The target is the transcriptional antiterminator Rof from the Bacteroidota/Chlorobiota group.

Target sequence: MSDSYRPIDCSLYDHYEAWATLRTVVHLEHVSEDGTPQASEGRIVDLFLRGKEEWLRLDDDTEVRLDRIRSARGIPDASSR

Starting minibinder: SPRMKALKLVAPYYGEIIPKYFELIKNLIKEGKRFGEIVFIAAKRLRKEYPFLSEVQAILVAQELHKEYLRSLINSND

Predicted structure:
């Protein structure tokens, strides 16, 4: 019952929106469809639906289902130093 | 919250905003536009119609409309 897709918390979704809008480089730790741990890094270029599942796409065309993200952080723009 | 402040500014108009901007977002998705471009286009139109919105406020409203549109599809049975 708890294994079906459910939308992530709205406050978490808003972080992905903000990163996508600001073109922030994000570091994601996530799992693939078969449960294999993966790490990805890039700018979010899309937030979209596939069926009733929420997904993001990175600028290297990696696609990640939002509920499979285990850790996400924005990488600060070091050029301001 | 800056998003809530922006949404309060457009609240009197939300009844006409929802159907118009949901249709806009739906069409842009069908055209293959991605999140960032959809938000930019929607925000630009919001500023034309509601000049009291700052650029940031219009972006926040457009983000909310995009999220609401997608979530409406998740809850839809059609």
């Amino acid at each position: 019952m708890s294994d079906s897709y459910r939308p992530i918390d709205c406050s978490l979704y808003d972080h992905y929106e903000a990163w996508a809008t600001l073109r922030t480089v994000v570091h994601l730790e996530h799992v693939s469809e078969d449960g294999t741990p993966q790490a990805s890094e890039g700018r979010i270029v899309d937030l979209f639906l596939r069926g009733k599942e929420e997904w993001l796409r990175l600028d290297d065309d990696t696609e990640v289902r939002l509920d499979r993200i285990r850790s996400a952080r924005g990488i600060p723009d070091a050029s301001s130093r | 919250s800056p998003r809530m402040k922006a949404l309060k500014l457009v609240a009197p108009y939300y009844g006409e905003i929802i159907p118009k901007y949901f249709e806009l977002i739906k069409n842009l998705i069908k055209e293959g536009k991605r999140f960032g471009e959809i938000v930019f286009i929607a925000a630009k139109r919001l500023r034309k119609e509601y000049p009291f919105l700052s650029e940031v406020q219009a972006i926040l409203v457009a983000q909310e409309l995009h999220k609401e549109y997608l979530r409406s599809l998740i809850n839809s049975n059609d």

All structures and changes in binding described here are computed predictions, not measurements.

## Variant 1: R34E

R34E is predicted to be beneficial relative to the starting design. In a binder loop, Arg34 lies against target Asp46 but close to the positive charge of target Arg57. Glu34 forms a salt bridge with Arg57, which appears to outweigh its own repulsion from Asp46. This variant becomes the baseline.

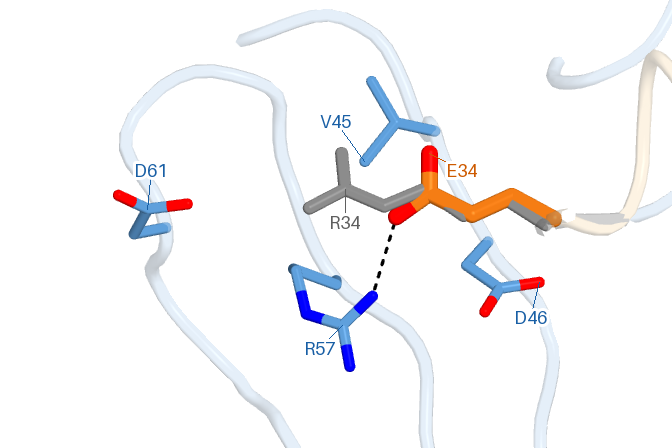
R34E beside target Val45, Asp46, Arg57 and Asp61, with the old side chain gray, the new one orange and target residues blue. Dashes in these pictures mark polar contacts in a single prediction; a bond that most other predictions lack is treated as absent in the text.

## Variant 2: G36W+L70I

G36W+L70I is predicted to be strongly deleterious. In the baseline, Gly36 in binder helix 2 has no consistent target contact, while Leu70 in helix 3 rests against target Phe48 and Leu49. The variant cannot be placed reliably on Rof. Either the added bulk or the altered branching could be responsible, and neither replacement is kept.

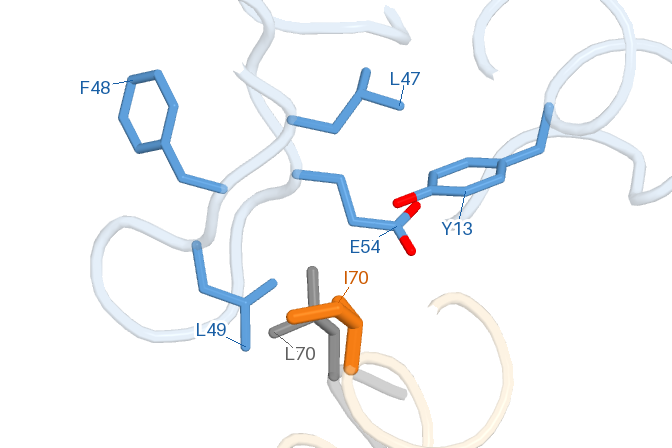
L70I with target Tyr13, Leu47, Phe48, Leu49 and Glu54.

## Variant 3: H66F+I74R

For H66F+I74R, both in helix 3, the predicted effect is strongly deleterious. Binder His66 only grazes target Leu47, whereas Ile74 nestles among target Pro7, Leu49, Lys52 and Glu54. A long, charged arginine may fit that site poorly, but the variant yields no dependable complex and the replacements are not tested separately. The baseline stands.

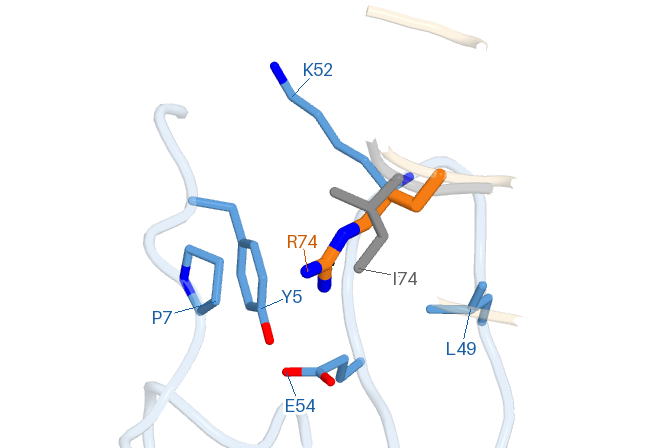
I74R among target Tyr5, Pro7, Leu49, Lys52 and Glu54.

## Variant 4: N77R

N77R is predicted to be neutral. Asn77, in the binder's terminal loop, brushes target Lys52, and Arg77 finds no lasting partner. That marginal contact seems to be worth little, and the baseline keeps Asn77.

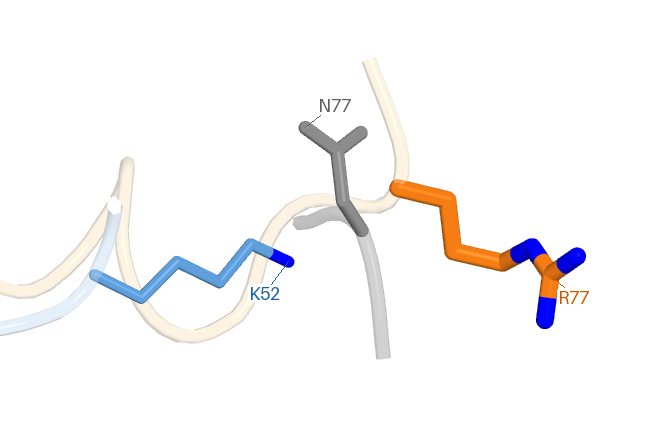
N77R near target Lys52.

## Variant 5: N77D

With N77D, the prediction is again neutral. Binder Asp77 makes only glancing contact with target Lys52, as Asn77 does. The opposite charges form no salt bridge, perhaps because the chain end is mobile, and the replacement is not adopted.

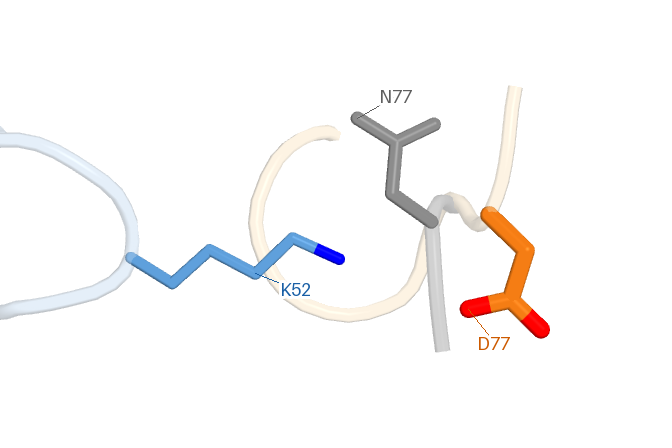
N77D near target Lys52.

## Variant 6: I18K+K67R

I18K+K67R is predicted to be beneficial. Binder position 18, in helix 1, has no regular target contact before or after. In helix 3, Lys67 leans on target Tyr13 and pairs with Asp14. Arg67 keeps these interactions, adds a salt bridge to target Glu17, and lies against Cys10 with a hydrogen bond to its backbone. The broad guanidinium group plausibly suits this acidic patch, although a contribution from I18K cannot be excluded. Both replacements enter the baseline.

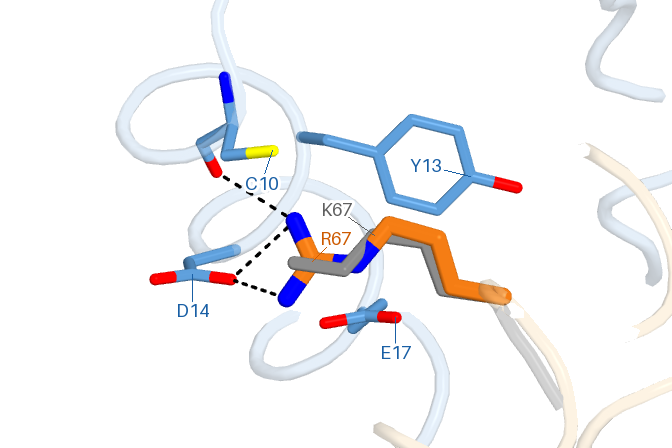
K67R with target Cys10, Tyr13, Asp14 and Glu17.

## Variant 7: E34D+N77Y

E34D+N77Y has a neutral predicted effect. The binder's shorter Asp34 still meets target Asp46, but loses both the salt bridge to Arg57 and the close approach to Asp46's charge, changes that may offset each other. Binder Asn77 hydrogen-bonds to target Lys52 in the current baseline, whereas Tyr77 only skims it. Neither replacement is carried forward.

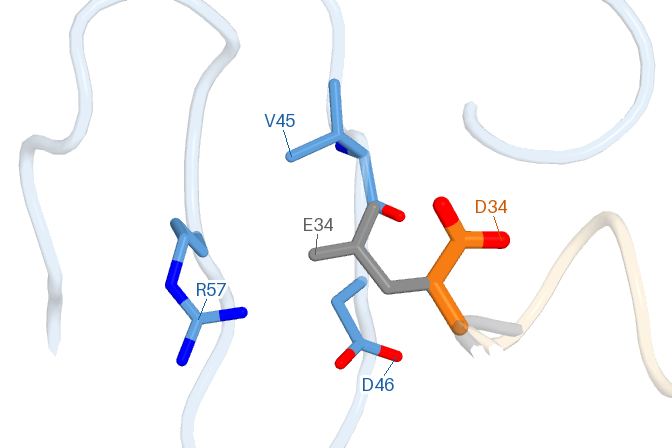
E34D beside target Val45, Asp46 and Arg57.

## Variant 8: L73V

L73V is predicted to be strongly deleterious. Leucine and valine at this helix 3 position both contact target Leu49, so the contacts do not explain the loss. Valine is shorter and generally less favorable in helices, either of which might matter. Leu73 stays.

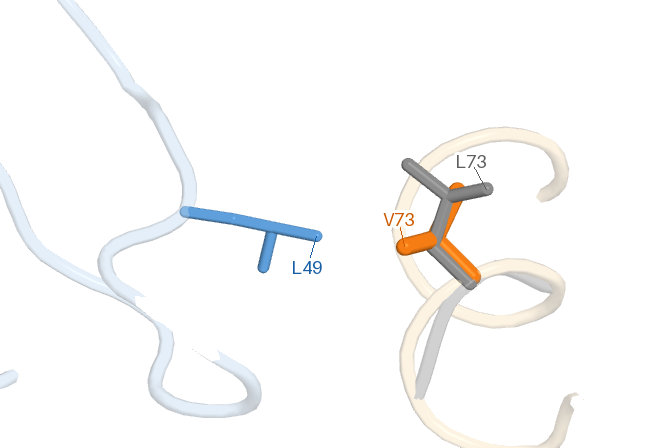
L73V against target Leu49.

## Variant 9: R67V+R71E

The prediction for R67V+R71E is strongly deleterious. Binder Arg67 forms salt bridges with target Asp14 and Glu17. Arg71, a turn further along helix 3, pairs with target Glu54 and hydrogen-bonds to the backbone of Ile8. No reliable bound arrangement emerges for the variant, probably because positive charge is removed and negative charge added opposite an acidic surface. Both arginines are retained.

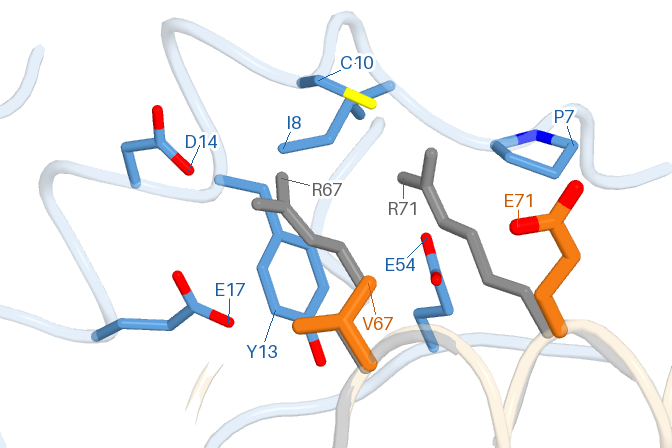
R67V+R71E laid onto the earlier design's pose, with target Pro7, Ile8, Cys10, Tyr13, Asp14, Glu17 and Glu54.

## Variant 10: E34D+S76G

E34D+S76G is predicted to be highly deleterious. Binder Asp34 touches target Val45 and Asp46 but gives up the salt bridge to Arg57. In the terminal loop, Gly76 loses the faint contact of Ser76 with target Lys52. Because E34D is tolerated alongside N77Y, suspicion falls on the flexibility that glycine adds just after helix 3, though S76G is not tested alone. The baseline is unchanged.

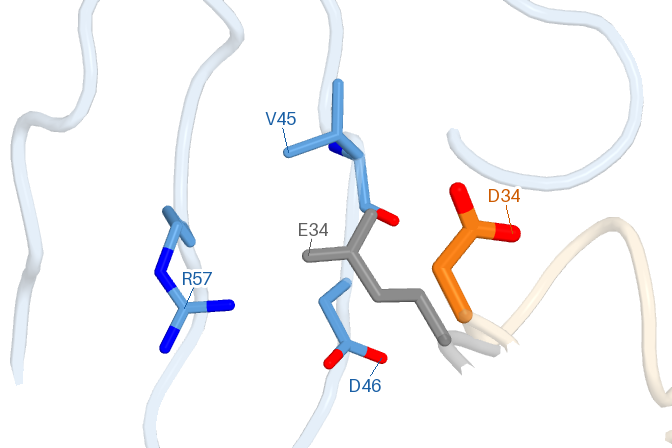
E34D with target Val45, Asp46 and Arg57.

## Variant 11: I74N

I74N carries a large deleterious effect in the prediction. Binder Ile74 fits against target Pro7, Leu49, Lys52 and Glu54, with a backbone hydrogen bond to Lys52. With Asn74, the binder's placement becomes uncertain. This single replacement suggests that the site needs a nonpolar side chain, consistent with H66F+I74R. Ile74 is kept.

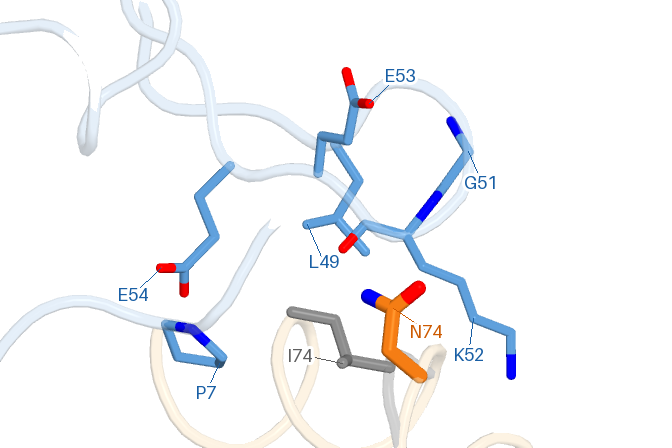
I74N laid onto the earlier design's pose, near target Pro7, Leu49, Lys52 and Glu54.

## Variant 12: F35L+L70A

F35L+L70A is predicted to be strongly deleterious. Phe35, in binder helix 2, sits against target Glu17, Ala20, Asp46 and Leu47, while binder Leu70 covers target Phe48 and Leu49. The variant gives no trustworthy complex. Both replacements are nonpolar but smaller, so lost packing at one or both sites is a likely cause. They are discarded.

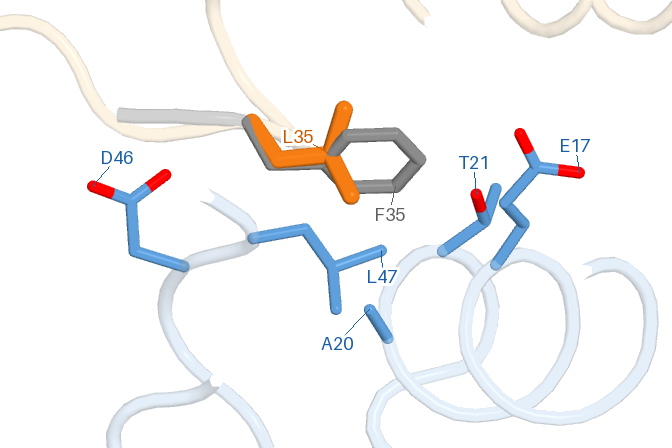
F35L laid onto the earlier design's pose, with target Glu17, Ala20, Thr21, Asp46 and Leu47.

## Variant 13: Q63E

For Q63E, the predicted outcome is neutral. Like Gln63, Glu63 in binder helix 3 lies against target Glu17 and hydrogen-bonds to Thr21. Its negative charge near Glu17 has no evident net cost, perhaps because shape and hydrogen bonding are preserved. The baseline keeps Gln63.

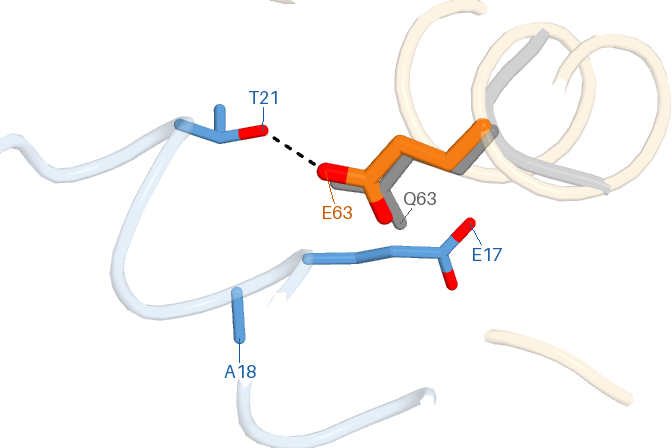
Q63E beside target Glu17, Ala18 and Thr21.

## Variant 14: F35N+L70Y

F35N+L70Y is predicted to be highly deleterious. A small polar group replaces the binder's aromatic ring beside target Ala20 and Leu47, and a larger ring replaces the leucine facing target Phe48 and Leu49. The binding geometry can no longer be assigned with confidence. Underfilling the first site or crowding the second could explain this, and the baseline stands.

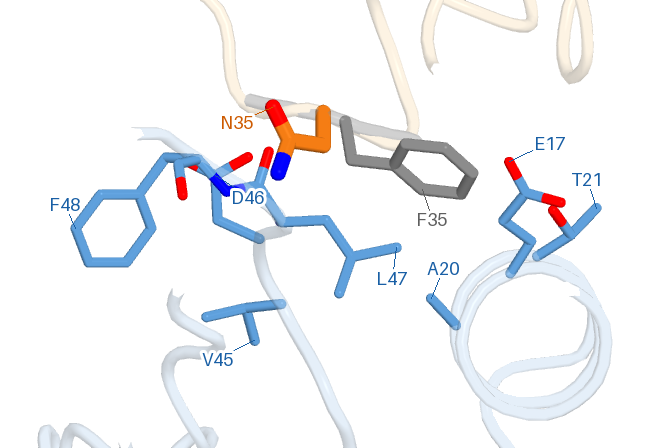
F35N laid onto the earlier design's pose, near target Glu17, Ala20, Asp46, Leu47 and Phe48.

## Variant 15: K5A+N75Y

The predicted effect of K5A+N75Y is beneficial. Neither Lys5 nor Ala5, in binder helix 1, consistently touches Rof. Nor does Asn75 in helix 3, but Tyr75 reaches target Pro7, and binder Asp78 gains a salt bridge to target Lys52. Aromatic rings often sit favorably against proline, while alanine may stabilize helix 1, so either replacement could contribute. Both join the baseline.

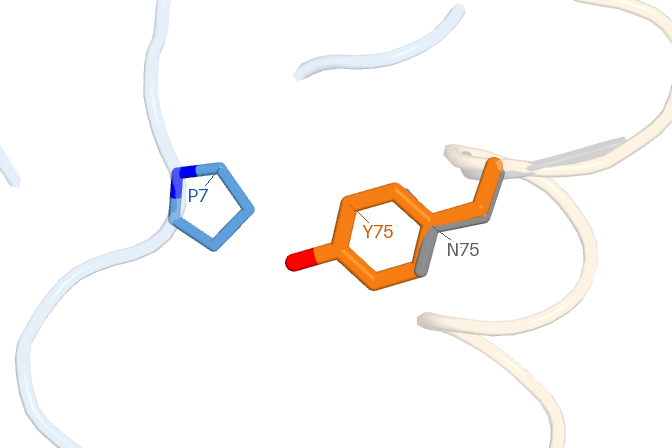
N75Y beside target Pro7.

## Variant 16: R71Y

R71Y is predicted to be strongly deleterious. In this baseline, binder Arg71 touches target Pro7, hydrogen-bonds to the Ile8 backbone and forms a salt bridge with Glu54. Tyr71 trades these for contact with target Leu49 and a hydrogen bond to Glu54, apparently a poor exchange. Elsewhere, binder Glu34 switches its salt bridge from target Arg57 to Arg43. The variant is set aside.

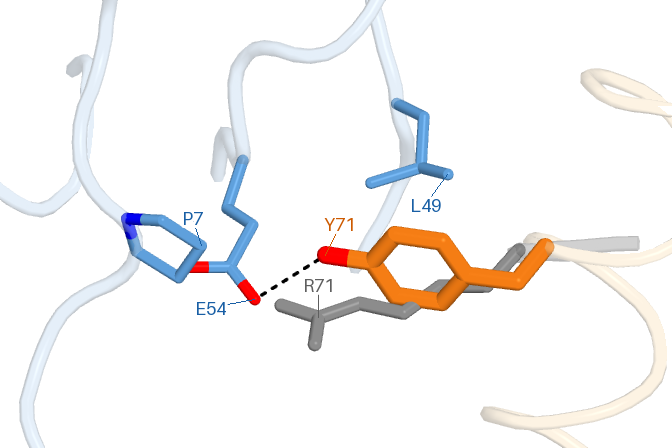
R71Y with the old binder laid onto the new pose, showing target Pro7, Leu49 and Glu54.

## Variant 17: R71Q

With R71Q, a large deleterious change is predicted. Binder Gln71 loses arginine's links to target Pro7, Ile8 and Glu54 and merely brushes Leu49. Binder Ile74 also parts from target Pro7, and binder Asp78 loses its salt bridge to target Lys52. Glutamine seems to lack the necessary reach and charge, and Arg71 stays.

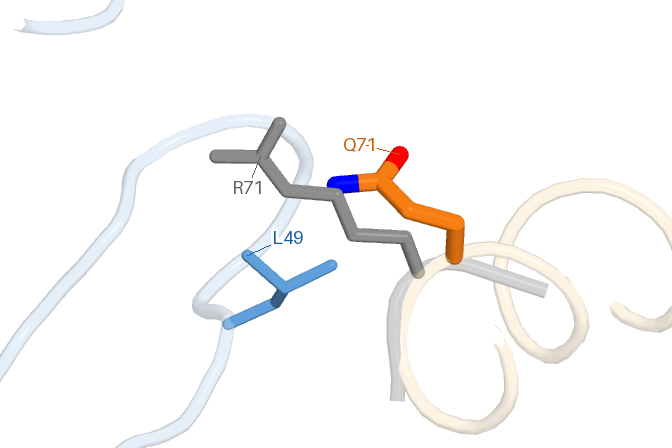
R71Q with the old binder laid onto the new pose, showing target Leu49.

## Variant 18: R71H

R71H is also predicted to be strongly deleterious. Binder His71 hydrogen-bonds to target Glu54 but lacks arginine's salt bridge and its contacts with Pro7 and Ile8. Binder Glu34 loses its pairing with target Arg57 as well. As with tyrosine, a hydrogen bond to Glu54 appears insufficient, and the baseline is retained.

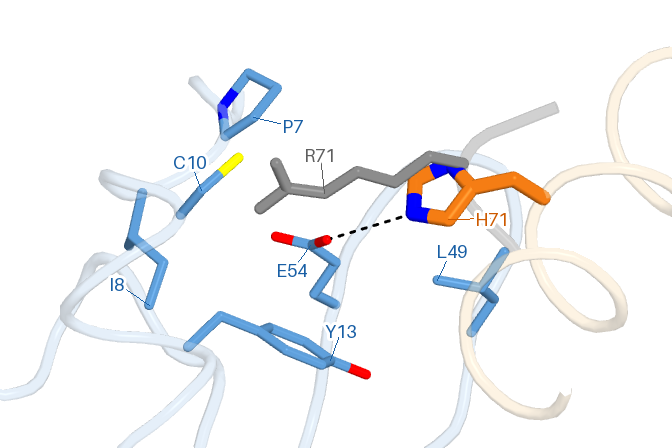
R71H among target Pro7, Ile8, Cys10, Tyr13, Leu49 and Glu54.

## Final design

The best design is variant 15, which carries K5A+I18K+R34E+K67R+N75Y. It is predicted to bind far better than the starting design, with a confidently modelled interface.

Final sequence: SPRMAALKLVAPYYGEIKPKYFELIKNLIKEGKEFGEIVFIAAKRLRKEYPFLSEVQAILVAQELHREYLRSLIYSND

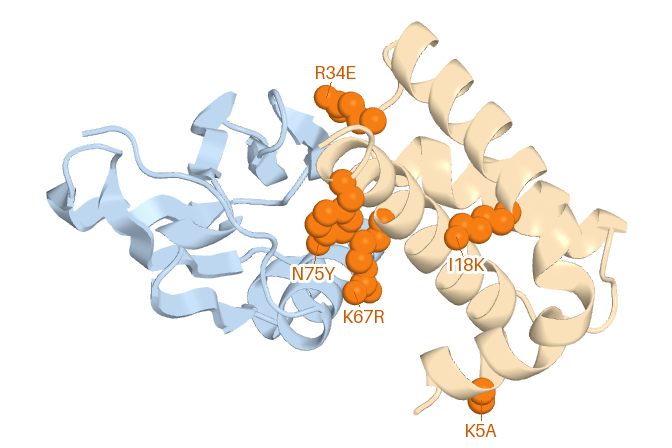
The final complex, with Rof pale blue, the binder pale orange and side chains that differ from the start as orange spheres.

The predictions favor a binder with nonpolar packing flanked by complementary charges. The packing comes from aromatic Phe35 against target Ala20 and Leu47, and from Leu70, Leu73 and Ile74 around target Leu49. Arginine is favored at binder position 71, where it reaches target Glu54 and the Ile8 backbone, and glutamate at 34, opposite target Arg57. Arg67 facing target Asp14 and Glu17, and Tyr75 on target Pro7, also look favorable, though each arrives with a second replacement.

The predictions argue against valine at binder position 73, asparagine at 74, and tyrosine, glutamine or histidine at 71. Paired replacements suggest further caution about shrinking Phe35, reshaping Leu70, removing positive charge at 67 or placing glycine at 76. Positions 63 and 77 tolerate the replacements tried, with no predicted gain.